# Side-chain replacements in a minibinder against peptidyl-tRNA hydrolase

The target is peptidyl-tRNA hydrolase from Opisthokonta, possibly a single domain of it: MATKKIVQYVAIRKDLSSSLNWPAGAIIAQACHACTAVIVSYRDDPYSVEYTRELDRMHKVVVEVASEEALTKLSEKLAENKMDYKLWIEQPENYPTCLATKPYPRDEISKFFKKFKLYQ

The starting minibinder: MKREEALEIYRELIKRLVEGEQNPNFYFNRLKRIAKEIGSEEALKIVEEAQKEFKPEDAEKLIKKLEEVLQ

A model of the two together, with the target as the first chain:
Amino acid sequence: MATKKIVQYVAIRKDLSSSLNWPAGAIIAQACHACTAVIVSYRDDPYSVEYTRELDRMHKVVVEVASEEALTKLSEKLAENKMDYKLWIEQPENYPTCLATKPYPRDEISKFFKKFKLYQ
Amino acid sequence: MKREEALEIYRELIKRLVEGEQNPNFYFNRLKRIAKEIGSEEALKIVEEAQKEFKPEDAEKLIKKLEEVLQ
């Protein structure tokens, strides 16, 4: 029987480092914000419950998106397909930086992220 | 964004800059981007000069300079 692997996808703007010179620690914190927010927002969801059943075995796929526009388009596509996610809007300037999905079976979520490279 | 809004954002970001939870350049890059967004060359110059040798005790002076050009 094929196992149903539950993962989170995280998309981070690559231009934060490449063009805006944000330091690595600040960019990592953005992803942490999105992941914390999404898992708390959807903590009672069956996929979140399954994902966090073994806290030492959680998996994430972290991808790059090129820009604020690319991130916004990804966010819109996820919303159009009724997928649950958190778009991180850095305060106080209301600046989108990254997003993290609710946990999903890889089969249900991976298609939205296939065109993006793994974050390097 | 309006200059009053930008000034409130500057106060918050400078407060975070002083708290030191992230590399100072994280905050200065955001301060500079806001200056460009509102089209204030004066604010941009003030922020760029402060970035050269910023010390936490400079925070109030930096805020005051920004208030003078944005109000």
């Amino acid at each position: 029987m094929a196992t149903k692997k539950i993962v989170q996808y995280v998309a981070i703007r690559k231009d934060l480092s490449s063009s805006l010179n944000w330091p690595a620690g600040a960019i990592i914190a953005q992803a942490c914000h999105a992941c914390t927010a999404v898992i708390v927002s959807y903590r009672d969801d069956p996929y979140s419950v399954e994902y966090t059943r073994e806290l030492d075995r959680m998996h994430k796929v972290v991808v790059e998106v090129a820009s604020e526009e690319a991130l916004t388009k990804l966010s819109e596509k996820l919303a159009e397909n009724k997928m649950d996610y958190k778009l991180w809007i850095e305060q106080p300037e209301n600046y989108p930086t990254c997003l993290a999905t609710k946990p999903y079976p890889r089969d249900e979520i991976s298609k939205f992220f296939k065109k993006f490279k793994l974050y390097q | 964004m309006k200059r009053e809004e930008a000034l409130e954002i500057y106060r918050e970001l400078i407060k975070r800059l002083v708290e030191g939870e992230q590399n100072p350049n994280f905050y200065f890059n955001r301060l500079k981007r806001i200056a460009k967004e509102i089209g204030s060359e004066e604010a941009l110059k003030i922020v760029e000069e402060a970035q050269k040798e910023f010390k936490p005790e400079d925070a109030e002076k930096l805020i005051k300079k920004l208030e003078e050009v944005l109000q």

Every structure and binding effect described here is computed rather than measured.

1. The first candidate is N25K, in the binder's second helix, where the asparagine has no lasting contact with the target. With this replacement, the starting design is predicted to be outperformed as a binder. The lysine rests against target P23, probably because a longer side chain can reach the proline ring. N25K enters the baseline.

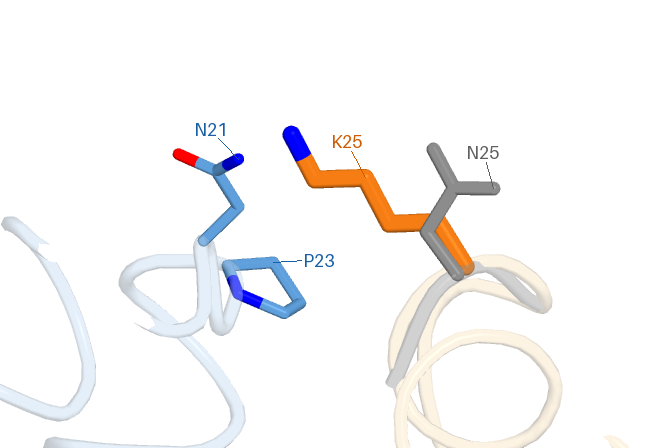
N25K beside target N21 and P23, with the old side chain gray, the new one orange and target residues blue. These views use one predicted model apiece and draw its polar contacts as dashes; the discussion ignores those that don't recur across predictions.

2. E12D+L13I changes two first-helix residues that lie against target P92. The predicted takeaway is that binding deteriorates. Both new side chains still touch P92, but binder R16 loses its salt bridge to target E90 and its hydrogen bond to the target Q91 backbone. That may be the cost, though neither replacement can be singled out here. The baseline stands.

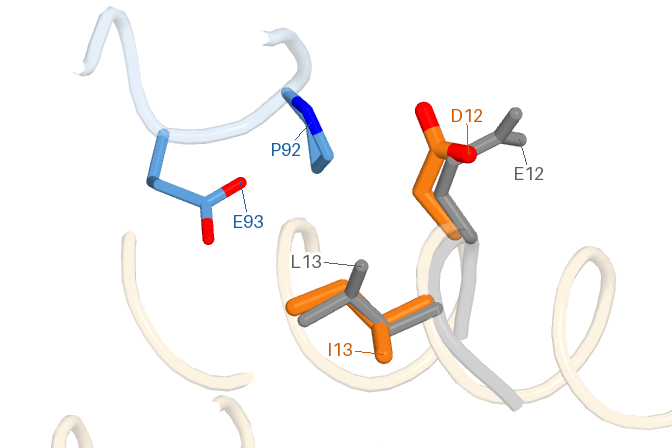
E12D+L13I with target P92 and E93.

3. K25E reverses the charge of the binder residue touching target P23. The predicted binding call is a loss. The candidate cannot be placed reliably on the target, so there are no contacts to interpret; an added carboxylate may be unwelcome at a site that includes target E90 and E93. K25 stays.

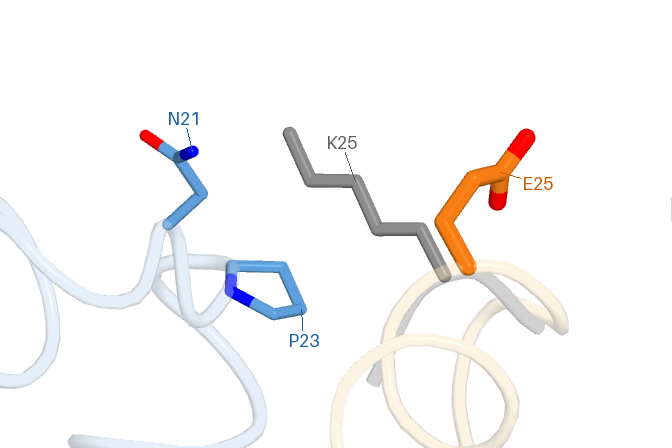
K25E with target N21 and P23.

4. F26N+N29I alters the second helix, where F26 covers target W22, P23 and A26, and N29 hydrogen-bonds to the backbone of target L20 and N21. If the pair goes in, the baseline is expected to be surpassed. N26 keeps the phenylalanine's partners, I29 trades the hydrogen bonds for packing against target N21 and W22, and binder K25 also reaches N21. Less bulk at 26 or more nonpolar surface at 29 could be responsible. Both are carried forward.

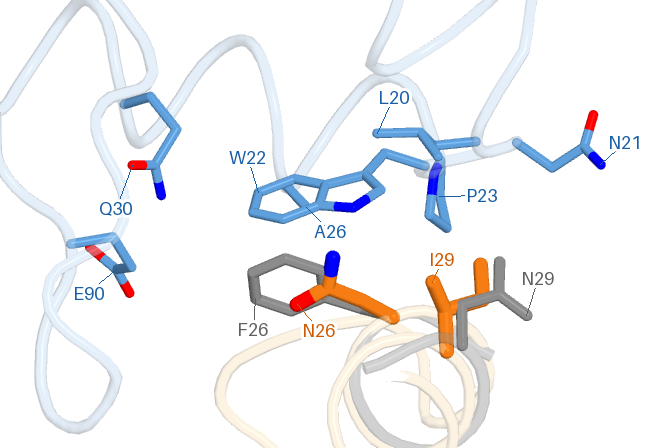
F26N+N29I among target L20, N21, W22, P23 and A26.

5. K36R swaps one basic residue for another at a second-helix position that does not engage the target. The takeaway from the prediction is that binding holds steady. Arginine finds no lasting partner either, presumably because it lies outside the interface. The baseline keeps K36.

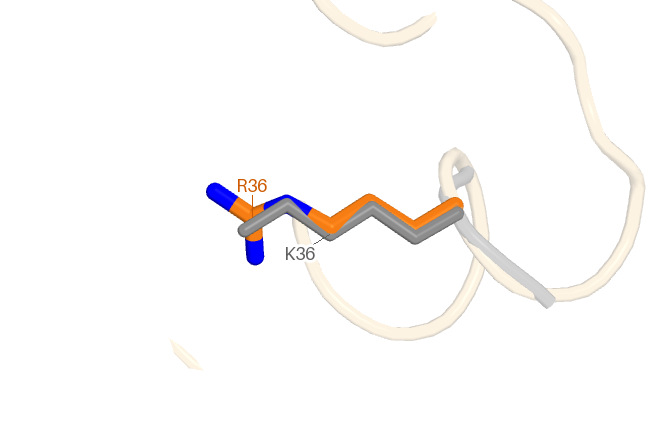
K36R, with no target residue near enough to draw.

6. N23D puts a charge on a binder loop residue that leans on target P23. The computed call is no change in binding. Aspartate, nearly the same shape as asparagine, makes the same contact, which suggests the amide itself is dispensable. The replacement is not kept.

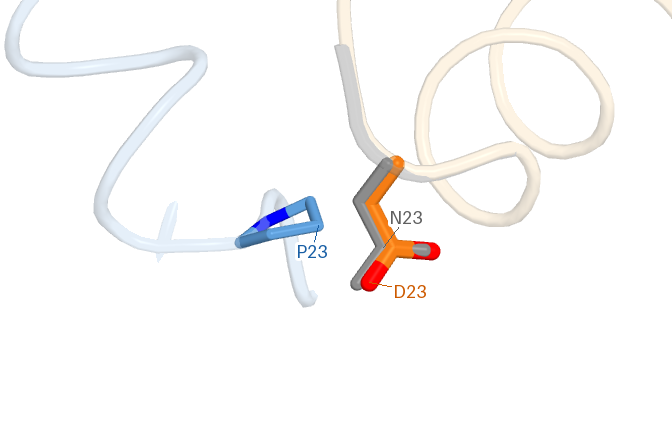
N23D next to target P23.

7. R3Y+E48K changes the first and third helices at positions with no persistent target contact. If both go ahead, the baseline is predicted to be roughly matched. Neither new residue engages the target, which is probably why so little happens, and neither is retained.

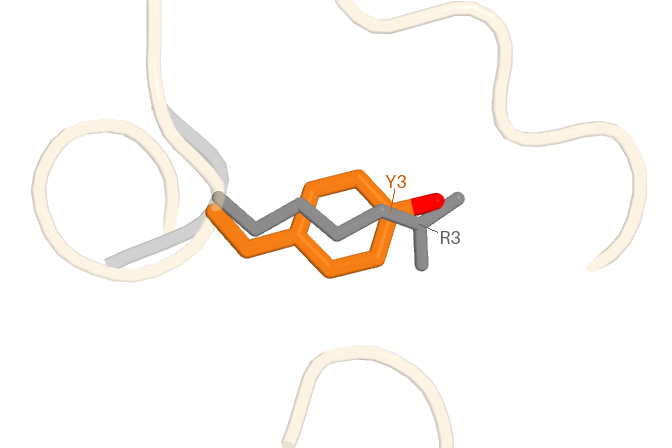
R3Y, with no target residue within drawing range.

8. R16Y+Q22M replaces the first-helix arginine that bonds to target E90 and the Q91 backbone, and the loop glutamine that touches target A26 and hydrogen-bonds to its backbone. Here the takeaway is that predicted binding deteriorates sharply. Y16 only grazes target P92, M22 touches A26 without the hydrogen bond, and binder N26 parts from target W22. Losing polar anchors is the likely cause, though their shares cannot be separated. The baseline is unchanged.

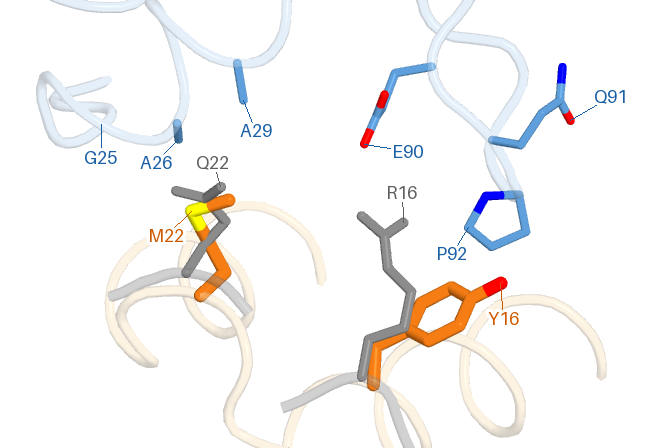
R16Y+Q22M with target A26, E90, Q91 and P92.

9. L13A+R33E trims the leucine against target P92 and reverses the charge of a second-helix arginine that pairs with target E93 and lies against Y95. The predicted call is a large loss of binding. No dependable bound arrangement emerges. Alanine may leave a gap over P92, and glutamate would plausibly repel E93. Both are discarded.

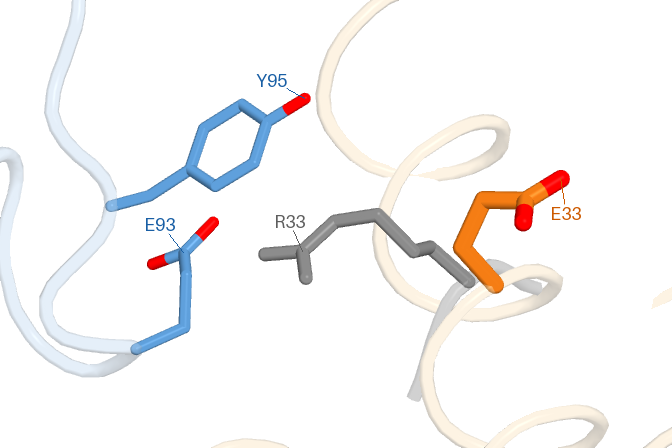
R33E laid onto the earlier design's pose, with target E93 and Y95.

10. E12K+K25Q changes the glutamate touching target P92 and the lysine that, in the current baseline, meets target N21 and P23 and hydrogen-bonds to the N21 backbone. With these in place, the candidate is expected to bind about as well as the baseline. K12 still touches P92, and Q25 keeps the hydrogen bond and the P23 contact. Reach may matter more than positive charge at 25, although the replacements could offset each other. Neither is adopted.

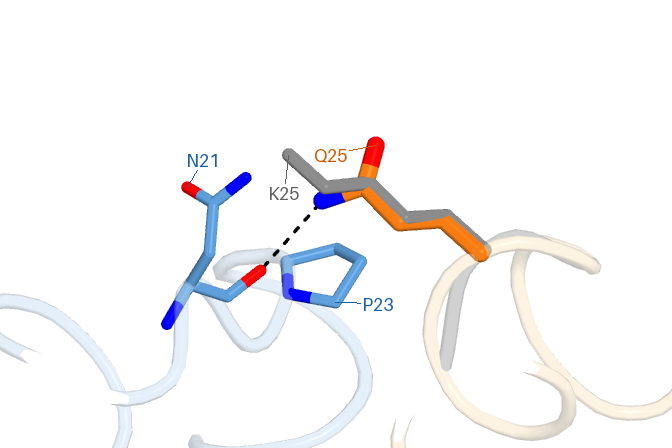
K25Q with target N21 and P23.

11. Y10F+L31M removes a hydroxyl in the first helix and puts a more flexible side chain in the second; neither original residue has a stable contact with the target. The computed takeaway is that binding improves. F10 and M31 do not engage the target either, so contacts do not explain the gain. A change in the binder's own packing is one possibility. The pair joins the baseline.

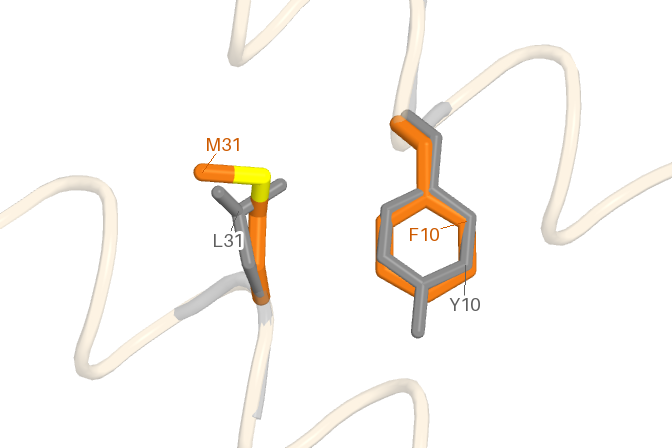
Y10F+L31M, with no target residue close enough to show.

12. I29L+R33H replaces the isoleucine against target N21 and W22 and the arginine engaging target E93 and Y95. The binding call is a large predicted loss. L29 keeps only N21, H33 has no lasting partner, and binder N26 loses target W22, although binder R30 adds packing against E93. Histidine, shorter and mostly neutral, is probably a poor substitute in the salt bridge, but the leucine may also contribute. The baseline stands.

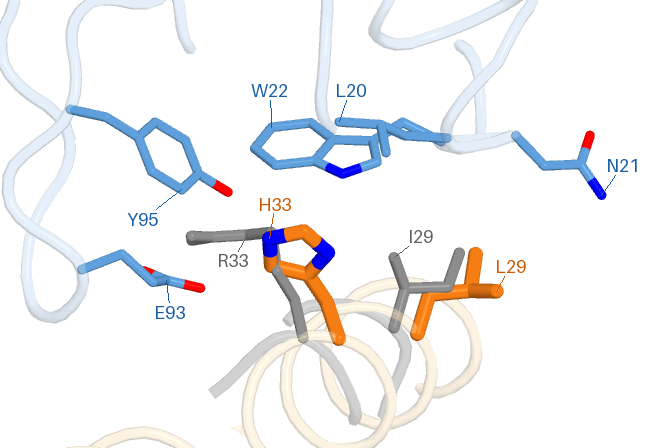
I29L+R33H with target N21, W22, E93 and Y95.

13. L13E+R16M puts an acid where leucine meets target P92 and removes the arginine that bonds to target E90 and Q91. If these go ahead, the baseline is predicted to remain by far the better binder. The modelled complex is too uncertain to read. I suspect that adding negative charge while removing positive charge suits this acidic stretch of the target poorly. Neither is kept.

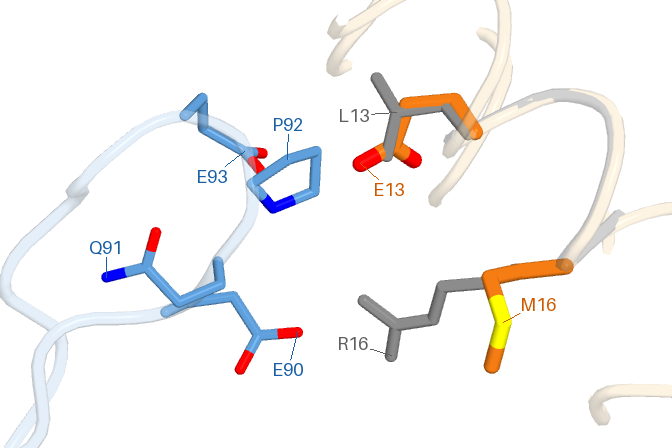
L13E+R16M laid onto the earlier design's pose, with target E90, Q91, P92 and E93.

14. E12M makes the binder's glutamate beside target P92 nonpolar. The takeaway is that predicted binding holds steady. Methionine touches the proline as glutamate and lysine do, suggesting that this contact depends little on charge. E12 remains.

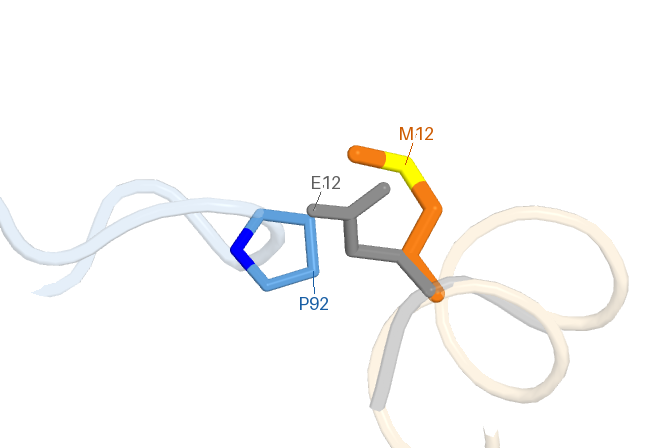
E12M beside target P92.

15. E12S+R30H shortens that same neighbour of target P92 and replaces the second helix's R30, which contacts target W22, forms salt bridges with E90 and E93, and hydrogen-bonds to the Q91 backbone. The computed call is a heavy loss of binding. The candidate has no trustworthy placement on the target. Removing the arginine's network seems the likelier cause, though R30H is not tested alone. The pair is dropped.

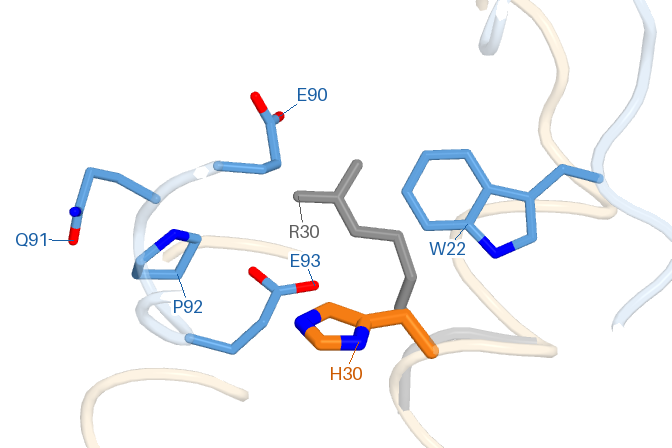
R30H laid onto the earlier design's pose, with target W22, E90, Q91 and E93.

16. N23T+R33I introduces branched side chains where the binder's loop touches target P23 and where its arginine meets target E93 and Y95. With this pair, the candidate is expected to bind far less well than the baseline. T23 just brushes P23, and I33 contacts target L20 instead of the arginine's partners. Binder N26 again loses target W22 while binder R30 gains packing against E93, hinting at a shifted interface. Neither replacement is retained.

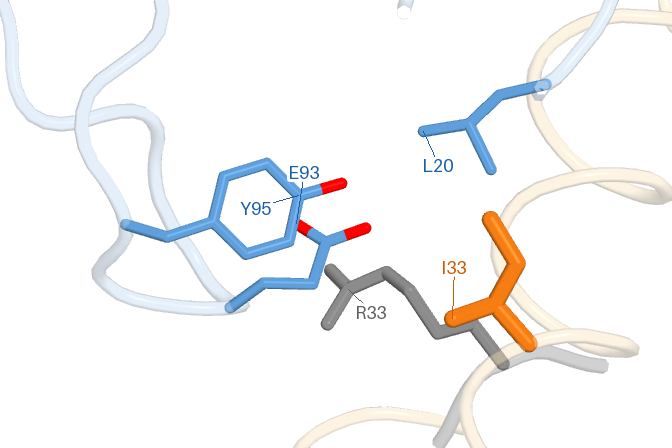
R33I with target L20, E93 and Y95.

17. N26Y returns an aromatic ring to the binder position facing target W22, P23 and A26. The modelled takeaway is that binding deteriorates. Tyrosine keeps those contacts and adds a hydrogen bond to target Q30, but binder I29 and R30 both lose W22. The ring seems to crowd its neighbours off the tryptophan, costing more than the new bond returns. N26 stays.

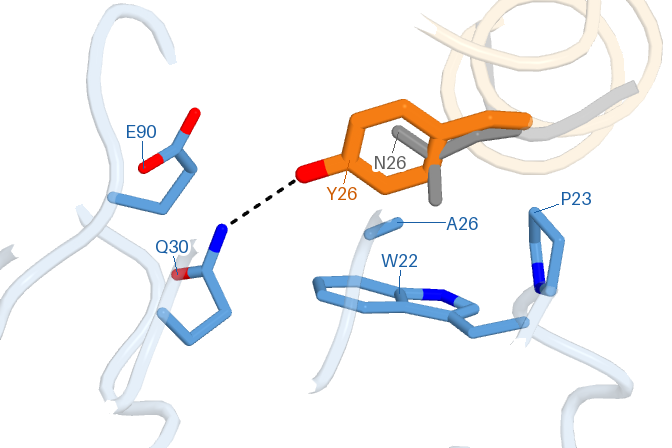
N26Y among target W22, P23, A26 and Q30.

18. E12H+R33W puts rings in place of the glutamate on target P92 and the arginine on target E93 and Y95. The predicted call is a large loss of binding. H12 keeps P92, W33 keeps Y95, and binder R30 gains packing against E93, but the salt bridge from position 33 is gone. Contact with Y95 is apparently not enough, although a contribution from H12 cannot be excluded. The baseline is unchanged.

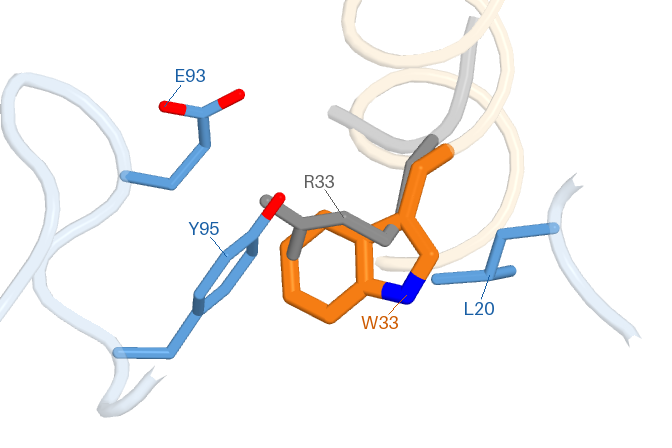
R33W with target L20, E93 and Y95.

19. L13I, now on its own, moves the branch point of the binder side chain against target P92. If it goes ahead, the baseline is predicted to be much the better binder. Isoleucine still touches P92, but binder Q22 and N23 lose their hold on target A26 and P23. Branching nearer the backbone may change how the helix seats, which would also fit the disturbed binder R16 in candidate 2. L13 is retained.

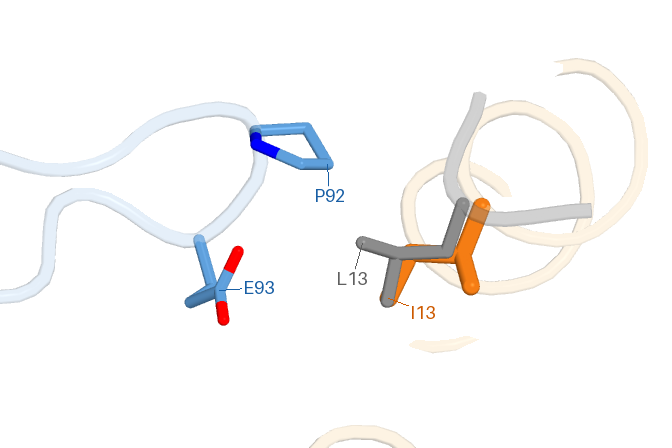
L13I with target P92 and E93.

The best design carries Y10F+N25K+F26N+N29I+L31M. It is predicted to bind far better than the starting design, and its interface is modelled with confidence.

Its sequence: MKREEALEIFRELIKRLVEGEQNPKNYFIRMKRIAKEIGSEEALKIVEEAQKEFKPEDAEKLIKKLEEVLQ

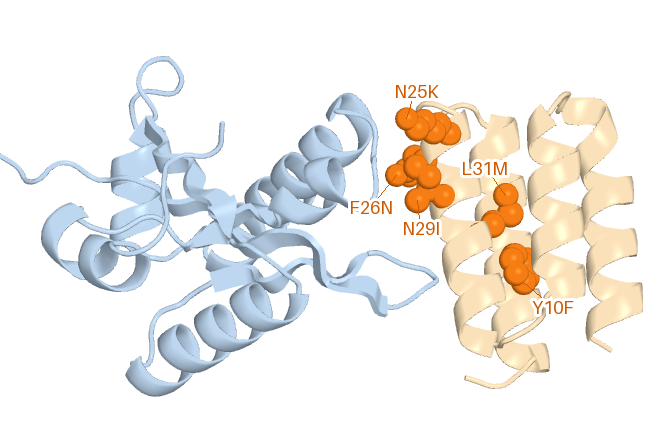
The final complex, with the target pale blue, the binder pale orange and side chains that differ from the start as orange spheres.

The predictions favor arginine at binder positions 16, 30 and 33, where its length and charge suit target E90 and E93, and where R16 and R30 also bond to the target Q91 backbone. Every candidate lacking one of these arginines fares far worse, though each also carries another replacement. Target P92 is covered by binder I9, E12 and L13. Position 13 favors leucine even over its isomer, whereas 12 accepts long side chains of differing charge.

Around target N21, W22, P23 and A26, the favored binder has lysine or perhaps glutamine at 25, a compact asparagine at 26 together with isoleucine at 29, and a glutamine at 22 that can hydrogen-bond to the target backbone. Binder F10 and M31 help as a pair, for reasons the contacts leave open. The predictions argue against giving up the interface arginines, placing glutamate at 25, reshaping L13, or putting tyrosine at 26, where a new hydrogen bond comes at the expense of neighbouring contacts with target W22.